# Mutating a minibinder against holo-[acyl-carrier-protein] synthase

The target is holo-[acyl-carrier-protein] synthase from an unclassified Armatimonadota bacterium.

Target sequence: MPIVGVGTDIVEIKRIEEISKKTNRFCQRVFTPAEVEYCNSKGRARYASFAARFAAKEAIAKAIGHPLSWQDVEITATRDGKPCVQLRGRAKELAANAAIHVSLSHAKDYACAVALVEVDPKS

Starting binder sequence: GLKELLEKAKEIVRKYRDDPEKAAREVLEVIAKFFKENPDVEPPEGKLDPALWVILAKIKQALKEGRSYDAAFKARQFVYDLKEEV

Modelled complex:
Amino acid sequence: MPIVGVGTDIVEIKRIEEISKKTNRFCQRVFTPAEVEYCNSKGRARYASFAARFAAKEAIAKAIGHPLSWQDVEITATRDGKPCVQLRGRAKELAANAAIHVSLSHAKDYACAVALVEVDPKS
Amino acid sequence: GLKELLEKAKEIVRKYRDDPEKAAREVLEVIAKFFKENPDVEPPEGKLDPALWVILAKIKQALKEGRSYDAAFKARQFVYDLKEEV
């Protein structure tokens, strides 16, 4: 399956934490309600989870090669916690029939993500 | 200041509503000039969309580190987000 795009992004967890605590508008602007619920369930790790998803949305946009609306991209998880991507609206149109793969990670101070755009050759 | 940057960016977005790539290139130039002239600007109070501030801060860092492609792409995201408000 050919990979036609790759994107990566990194963000300081503290930057996401500080803006999220300063105003609830940040999380409401950037994350879907399901993402907010999921990240909040992580307790002390919630801001690492938010930061990783912020990085993922930026990585996905880079991999597709076009800016995306924040709410059009949702990072979901399987039962085993594997991150998956759900696209809506314009983001889904821009991705066409491609599969979007992501991996998220964080360390003490930073969260990062990588995104790959895979096109089925038969499509 | 920052308020003046945002008003100028909005004006550029309105002027080039049908050409967002041109808007992004011009907005990036405005952002670059702003941070050159104001290297120690603090996070904004209350009125700025906080997602825009995070993107703006990441543009500043990318420019500082000479990461031109990343800065340009984030400027496209900045314009895209700003266009949703205009």
């Amino acid at each position: 399956m050919p990979i036609v795009g790759v994107g990566t992004d990194i963000v300081e967890i503290k930057r996401i934490e500080e803006i999220s605590k300063k105003t609830n508008r940040f999380c409401q602007r950037v994350f879907t309600p399901a993402e907010v619920e999921y990240c909040n369930s992580k307790g002390r790790a919630r801001y690492a989870s938010f930061a990783a998803r912020f990085a993922a949305k930026e990585a996905i946009a880079k991999a597709i090669g076009h800016p995306l609306s924040w709410q059009d991209v949702e990072i979901t998880a399987t039962r085993d916690g594997k991150p998956c991507v759900q696209l809506r609206g314009r983001a889904k149109e821009l991705a066409a029939n491609a599969a979007i793969h992501v991996s998220l990670s964080h360390a003490k101070d930073y969260a990062c993500a990588v995104a790959l755009v895979e096109v089925d050759p038969k499509s | 200041g920052l308020k003046e940057l945002l008003e100028k960016a909005k004006e550029i977005v309105r002027k080039y509503r049908d050409d967002p790539e041109k808007a992004a290139r011009e907005v990036l130039e405005v952002i670059a000039k702003f941070f050159k002239e104001n290297p120690d600007v603090e996070p904004p109070e209350g009125k700025l969309d906080p997602a825009l501030w995070v993107i703006l801060a990441k543009i500043k860092q990318a420019l500082k580190e000479g990461r031109s492609y990343d800065a340009a792409f984030k400027a496209r995201q900045f314009v895209y987000d700003l266009k949703e408000e205009v």

Every structure and outcome below is a computed prediction, with no experiment to confirm it.

## Round 1: P50W, A57W and R76Y

In the binder's third helix, Pro50 rests against target Ile19, Thr23, Arg25 and Phe26, and Ala57 meets target Arg15. In its fourth, Arg76 touches target Pro67 and hydrogen-bonds to the backbone of target Gly65. Against the incumbent, the best design so far, this triple mutant likely loses on binding.

Trp50 trades target Arg25 for Lys22, Trp57 still meets only Arg15, and Tyr76 loses the hydrogen bond. The larger rings seem to add bulk without finding much new surface. The starting design stays.

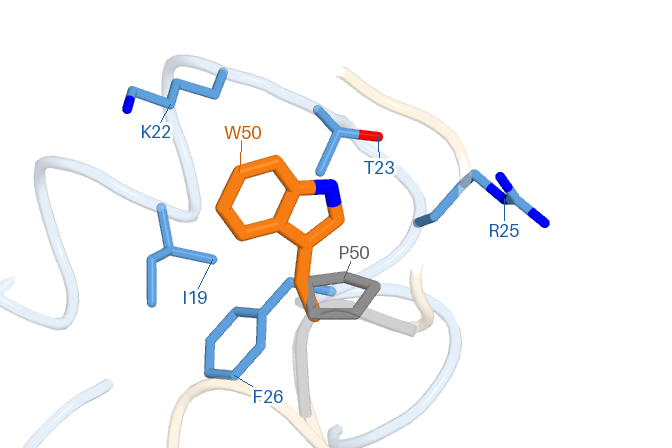
P50W beside target Ile19, Lys22, Thr23, Arg25 and Phe26, with the old side chain gray, the new one orange and target residues blue. Here and below, any dashes link polar atoms that lie close in one sampled model; the discussion ignores those that don't recur across predictions.

## Round 2: G46A and I55M

The binder's loop residue Gly46 makes a backbone hydrogen bond to target Arg25, while Ile55 in helix 3 leans on target Trp70. Predicted engagement of the target wanes with these mutations.

Met55 keeps target Trp70 and reaches Glu58, but Ala46 has no lasting contact. Glycine permits backbone angles that alanine disfavors, so the loop may have needed that freedom.

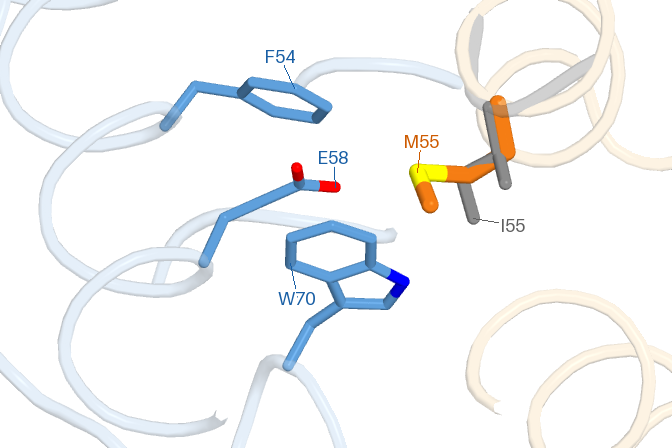
I55M with target Phe54, Glu58 and Trp70.

## Round 3: I55T, A57V and K74L

Binder Ile55 and Ala57 touch target Trp70 and Arg15, respectively. Lys74, in helix 4, forms a salt bridge with target Asp9 but lies near the like-charged target Lys62. The computed call is no real difference, and the incumbent stays.

Val57 keeps its contact, while Thr55 only grazes target Trp70 and Leu74 only grazes target Glu58. Removing the lysine eliminates an attraction and a repulsion together, which may roughly cancel.

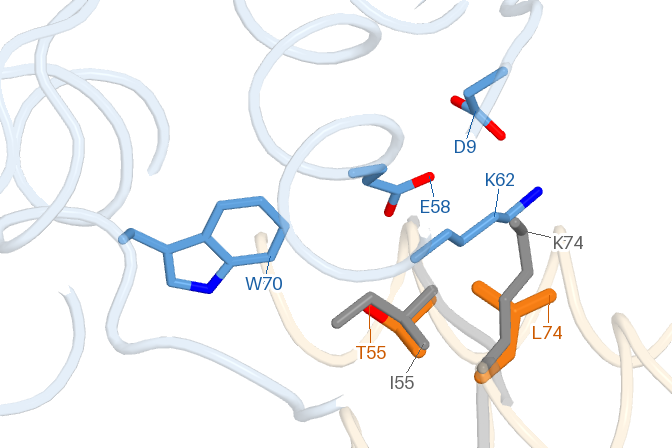
K74L and I55T with target Asp9, Glu58, Lys62 and Trp70.

## Round 4: P50L and Q77M

Binder Pro50 sits on the target patch around Phe26. Gln77, in helix 4, touches target Pro67 and hydrogen-bonds to the backbone of target Leu68. In the prediction, this variant looks like a worse binder than the incumbent.

Leu50 loses target Arg25, and Met77 leaves the target loop for Glu58. Methionine cannot replace the amide's hydrogen bond, a plausible part of the cost.

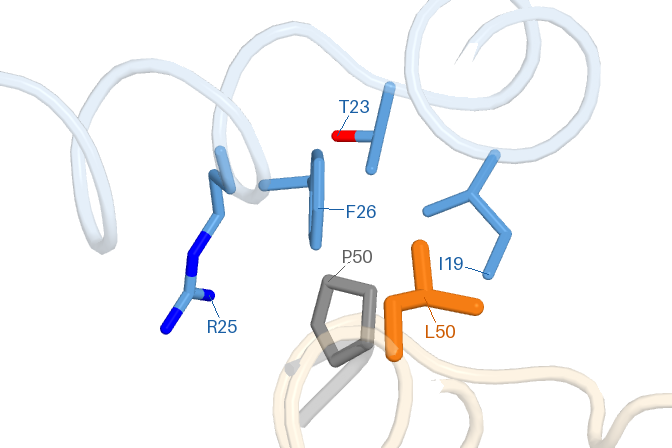
P50L with target Ile19, Thr23, Arg25 and Phe26.

## Round 5: A51G and Y80S

Binder Ala51, in helix 3, lightly brushes target Phe26, Arg29, Val30 and Trp70. Tyr80, in helix 4, covers the target loop from His66 to Ser69. Carrying both mutations, the binder is predicted to bind far worse than the incumbent.

No reliable pose emerges, so the new contacts are unknown. Serine removes a broad ring and glycine tends to destabilize helices; either could be responsible.

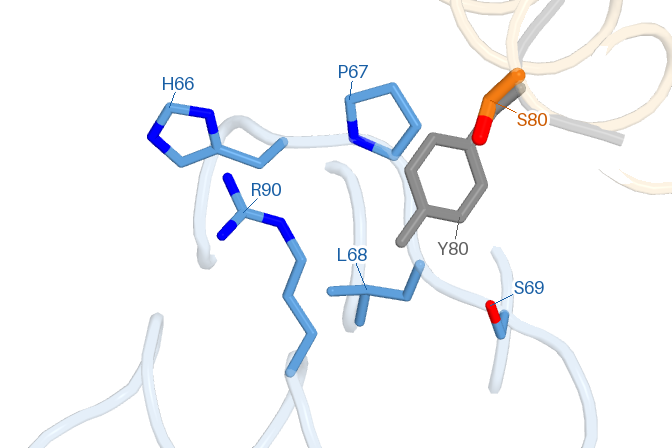
Y80S with target His66, Pro67, Leu68, Ser69 and Arg90.

## Round 6: I55F and F73V

Binder Ile55 adjoins target Trp70, and Phe73 in helix 4 lies across target Ala61, Lys62, Gly65, His66 and Pro67. Against the incumbent, the pair likely loses on binding by a wide margin.

Again the binder cannot be placed with confidence. Valine may be too short to cover that stretch of the target, and Phe55 may crowd its neighbors.

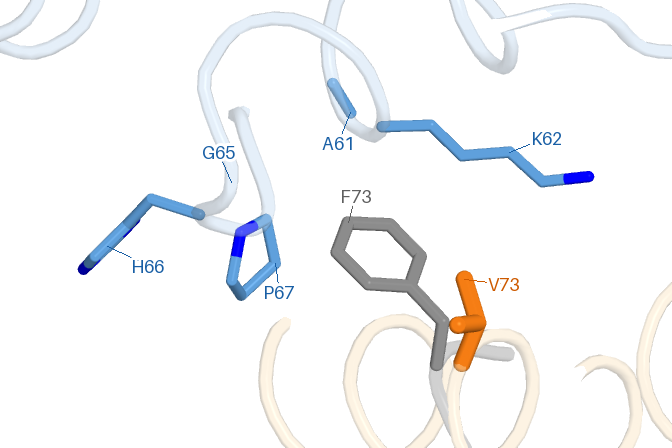
F73V with target Ala61, Lys62, Gly65, His66 and Pro67.

## Round 7: D70N and F73M

Binder Asp70, in helix 4, pairs with target Lys62 while lying near the like-charged target Asp9. Phe73 covers the adjoining surface. Modelled engagement of the target falls sharply.

Both new residues merely skim target Lys62, and binder Arg76 slips off target Pro67. Asparagine lacks the charge for a salt bridge, and flexible methionine seems a poor substitute for a flat ring.

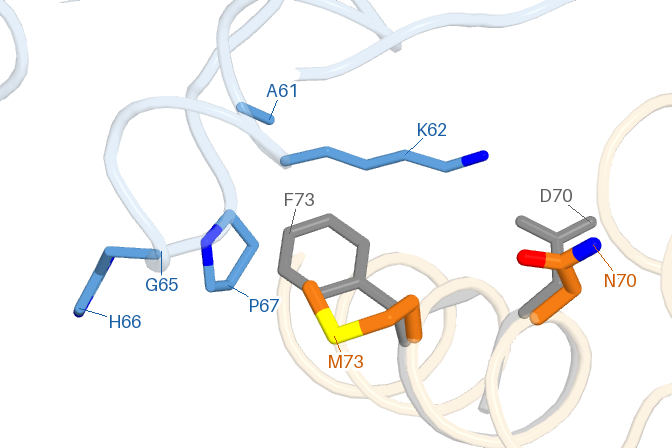
F73M and D70N with target Ala61, Lys62, Gly65, His66 and Pro67.

## Round 8: D49E and P50Y

Binder Asp49, in the loop before helix 3, forms a salt bridge with target Arg29, next to Pro50 on its hydrophobic patch. The predicted call is much worse.

Glu49 makes only glancing contact with target Arg25 and Arg29, and Tyr50 with target Phe26 and Arg29. Proline suits the start of a helix, and replacing it with a large ring may unseat both positions.

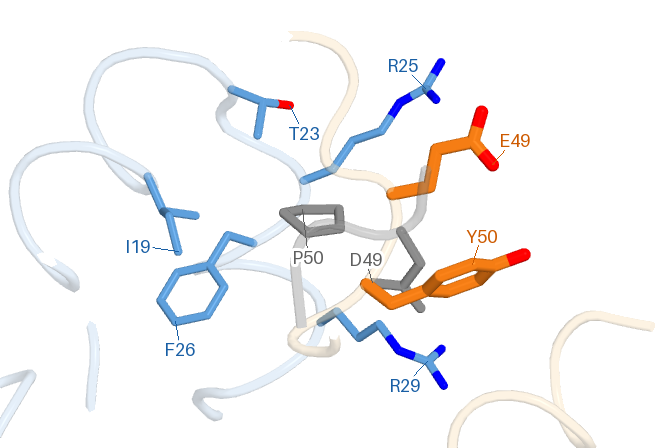
P50Y and D49E with target Ile19, Thr23, Arg25, Phe26 and Arg29.

## Round 9: D49E, Y80H and V86L

Binder Asp49 pairs with target Arg29, Tyr80 covers target His66 to Ser69, and the terminal Val86 makes no persistent contact. This variant looks like a better binder in the prediction and becomes the incumbent, with all three mutations carried forward.

With Pro50 present, Glu49 keeps the salt bridge. His80 retains target Pro67, Leu68 and Ser69, while Leu86 stays off the target. Binder Asp81 and Glu85 now also pair with target Arg29. That acidic cluster may help, although it also appears in the unsuccessful rounds 1 and 4 in part and so cannot guarantee a gain.

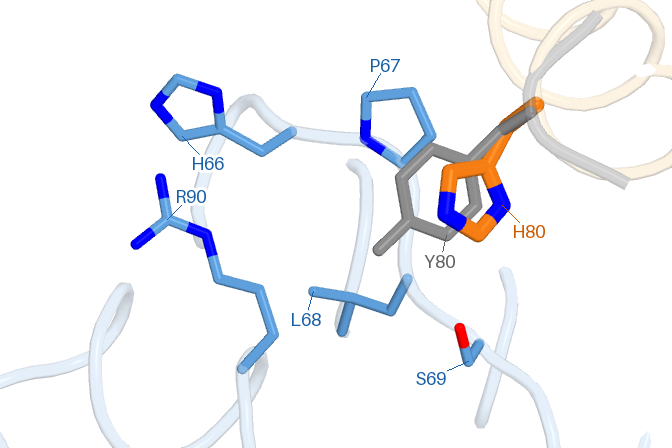
Y80H with target His66, Pro67, Leu68, Ser69 and Arg90.

## Round 10: P50L and F73Y

Binder Pro50 still contacts the target patch around Phe26, and Phe73 spans target Ala61, Lys62, Gly65 and His66. With these mutations, the binder is expected to bind far worse than the incumbent.

There is no trustworthy pose. P50L accompanied a smaller loss in round 4, hinting that tyrosine's hydroxyl fits poorly at position 73, though the other mutations differ between these designs.

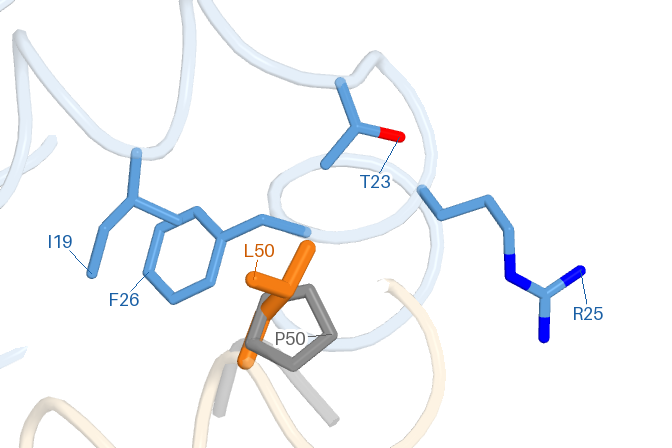
P50L with target Ile19, Thr23, Arg25 and Phe26.

## Round 11: A51S and Q77N

Binder Ala51 now touches target Phe26, while Gln77 holds target Pro67 and the Leu68 backbone. Against the incumbent, this double mutant likely loses on binding.

Ser51 touches target Trp70 and hydrogen-bonds to target Arg29, while binder Glu49 switches from Arg29 to Arg25. Asn77 loses the backbone hydrogen bond, probably because its amide falls short.

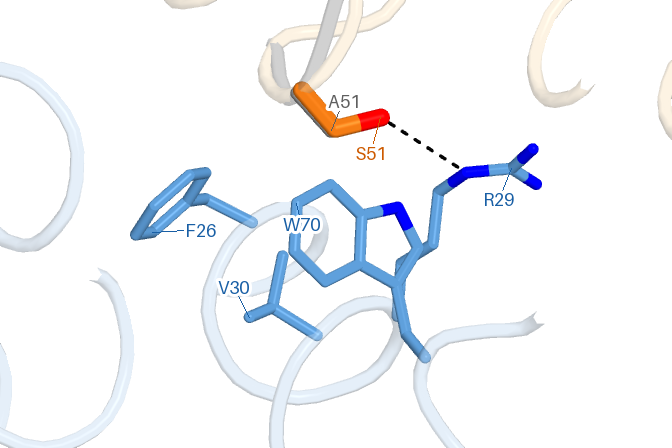
A51S with target Phe26, Arg29, Val30 and Trp70.

## Round 12: V54F and R76M

Binder Val54, in helix 3, touches target Phe26 and Phe54. Binder Arg76 meets target Pro67 and the Gly65 backbone. Predicted engagement intensifies, and both mutations pass into the new incumbent.

The binder's new Phe54 keeps both aromatic partners and adds target Val11, Arg15, Ile16 and Ile19, apparently filling space that valine left empty. Met76 keeps target Pro67 without the hydrogen bond, so losing that bond need not explain round 1. Elsewhere, binder His80 gains hydrogen bonds to target Ser69, and binder Lys58 loses its salt bridge to target Asp9.

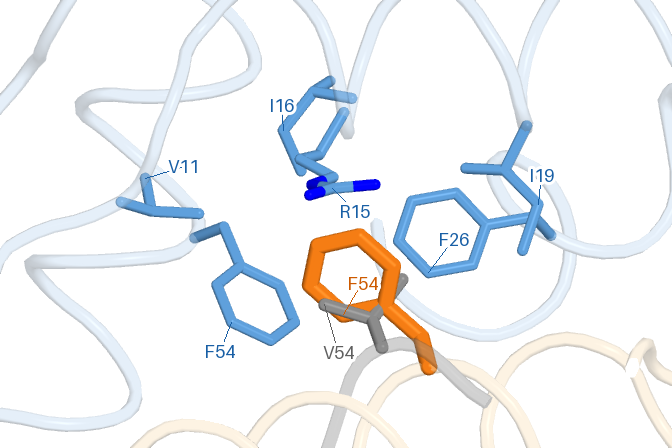
V54F with target Val11, Arg15, Ile16, Ile19, Phe26 and Phe54.

## Round 13: E49D and F54I

Binder Glu49 pairs with target Arg29, and binder Phe54 occupies the largely hydrophobic pocket just described. The computed call is far worse.

Asp49 preserves the salt bridge, but Ile54 no longer reaches target Val11 or Ile16, and binder Pro50 and Ile55 also shed contacts. New salt bridges from binder Lys58 do not compensate. Poorer filling of the pocket is the likelier cause, although it is not tested alone.

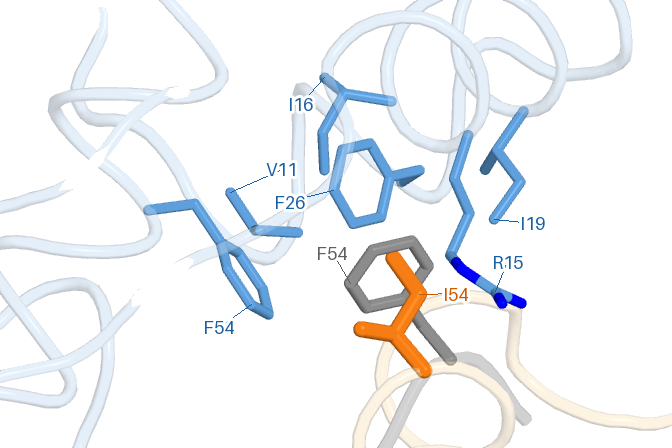
F54I with target Val11, Arg15, Ile16, Ile19, Phe26 and Phe54.

## Round 14: K58R and K74R

Binder Lys58, in helix 3, now only brushes target Ile10 and Val11. Binder Lys74 bridges target Asp9 and Glu58, close to target Lys62. The variant looks like a better binder than the incumbent in the model, and both arginines are carried forward.

Arg58 forms salt bridges with target Asp9 and Glu58, hydrogen-bonds to the target Ile10 backbone, and lies against target Val11 and Phe54. Arg74 keeps the lysine's partners. Arginine's broad guanidinium group can serve several acceptors at once, which probably suits this acidic site.

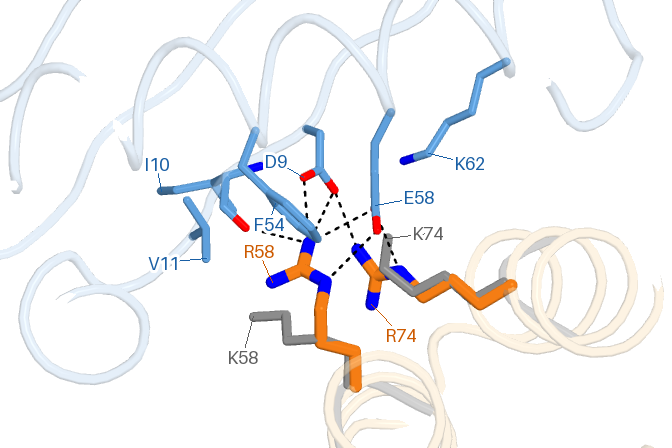
K58R and K74R with target Asp9, Ile10, Val11, Phe54, Glu58 and Lys62.

## Round 15: E49D, W53V and R74K

Binder Glu49 pairs with target Arg29, Trp53 in helix 3 grazes target Ile19, and Arg74 bridges target Asp9 and Glu58. Carrying these mutations, the binder is predicted to bind worse than the incumbent.

Asp49 keeps its salt bridge, but binder Glu85 loses its own to target Arg29. Val53 leaves the interface, and Lys74 holds target Asp9 without Glu58. Several modest losses may add up.

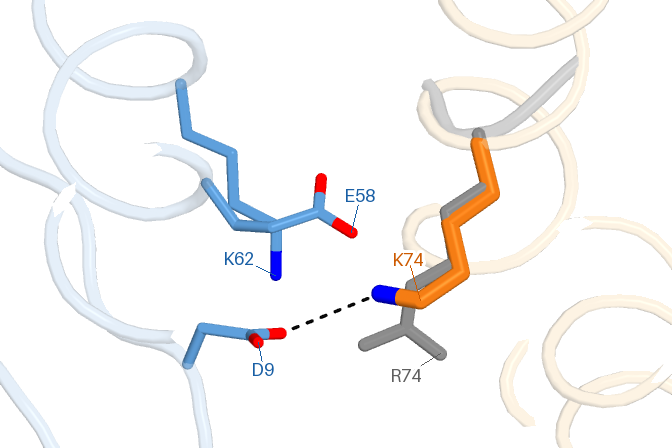
R74K with target Asp9, Glu58 and Lys62.

## Round 16: R58L and F73V

Binder Arg58 ties together target Asp9, Ile10 and Glu58, while Phe73 covers target Ala61, Lys62, Gly65 and His66. Against the incumbent, the pair likely loses on binding.

Leu58 retains only target Phe54, and Val73 only target Lys62. Losing both the polar network and the aromatic cover probably outweighs a new hydrogen bond from binder Gln61 to target Arg15.

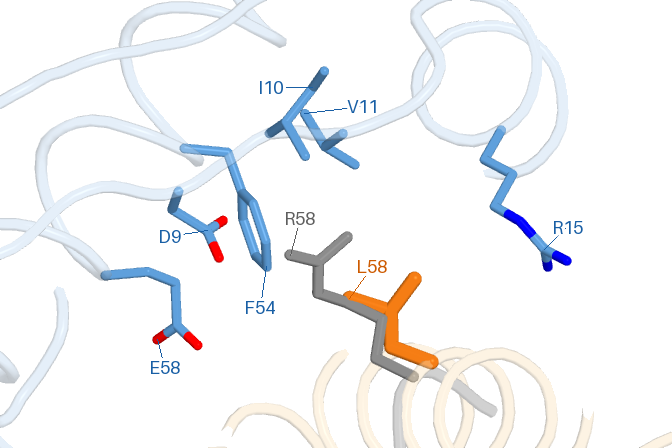
R58L with target Asp9, Ile10, Val11, Arg15, Phe54 and Glu58.

## Round 17: E45K and A57K

The binder's loop residue Glu45 forms a salt bridge with target Lys22, while Ala57 no longer contacts the target consistently. Predicted engagement persists about unchanged, and the incumbent stays.

Neither lysine finds a stable partner. The lost salt bridge may be worth little, as is common for charge pairs exposed to water.

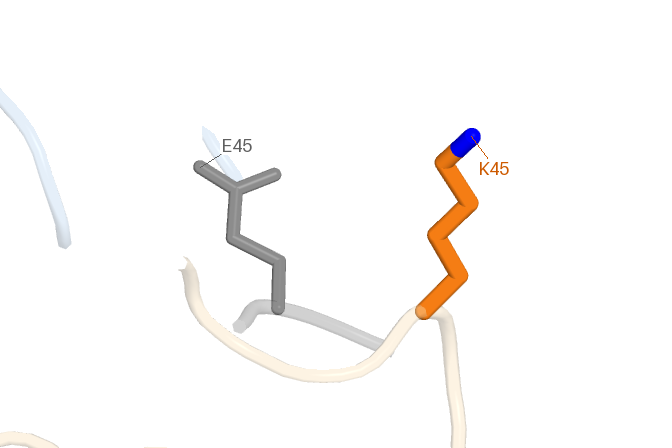
E45K, with the old binder superimposed on the new pose and no target residue near enough to draw.

## The final design

The best design comes from round 14 and carries D49E, V54F, K58R, K74R, R76M, Y80H and V86L. Its interface is modelled with confidence, and it is predicted to bind far better than the starting design.

Final binder sequence: GLKELLEKAKEIVRKYRDDPEKAAREVLEVIAKFFKENPDVEPPEGKLEPALWFILARIKQALKEGRSYDAAFRAMQFVHDLKEEL

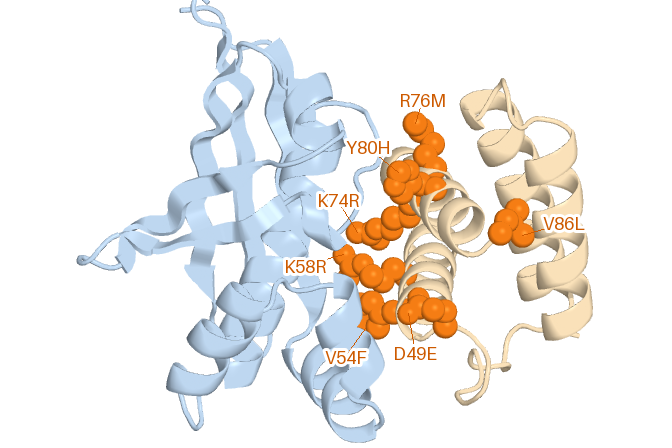
The final complex, with the target pale blue, the binder pale orange and side chains that differ from the start as orange spheres.

## What this target wants from a binder

Because mutations were tested in groups, preferences at single positions are inferences. The predictions favor phenylalanine at binder position 54, filling the pocket around target Phe26 and Phe54, with compact Pro50 nearby and Ile55 against target Trp70. Along the target stretch from Ala61 to Ser69, they favor binder Phe73, a ring such as histidine at 80, and Gln77 reaching the backbone, with methionine accommodated at 76.

They also favor matched charges: binder arginines at 58 and 74 for target Asp9 and Glu58, binder Asp70 for target Lys62, and binder acids at 49, 81, 84 and 85 around target Arg29. Binder positions 45 and 57 appear more forgiving.

The predictions argue against replacing binder Pro50 or Phe73, shrinking the side chains at 54 or 80, and giving up the hydrogen bonds of Arg58 or Gln77.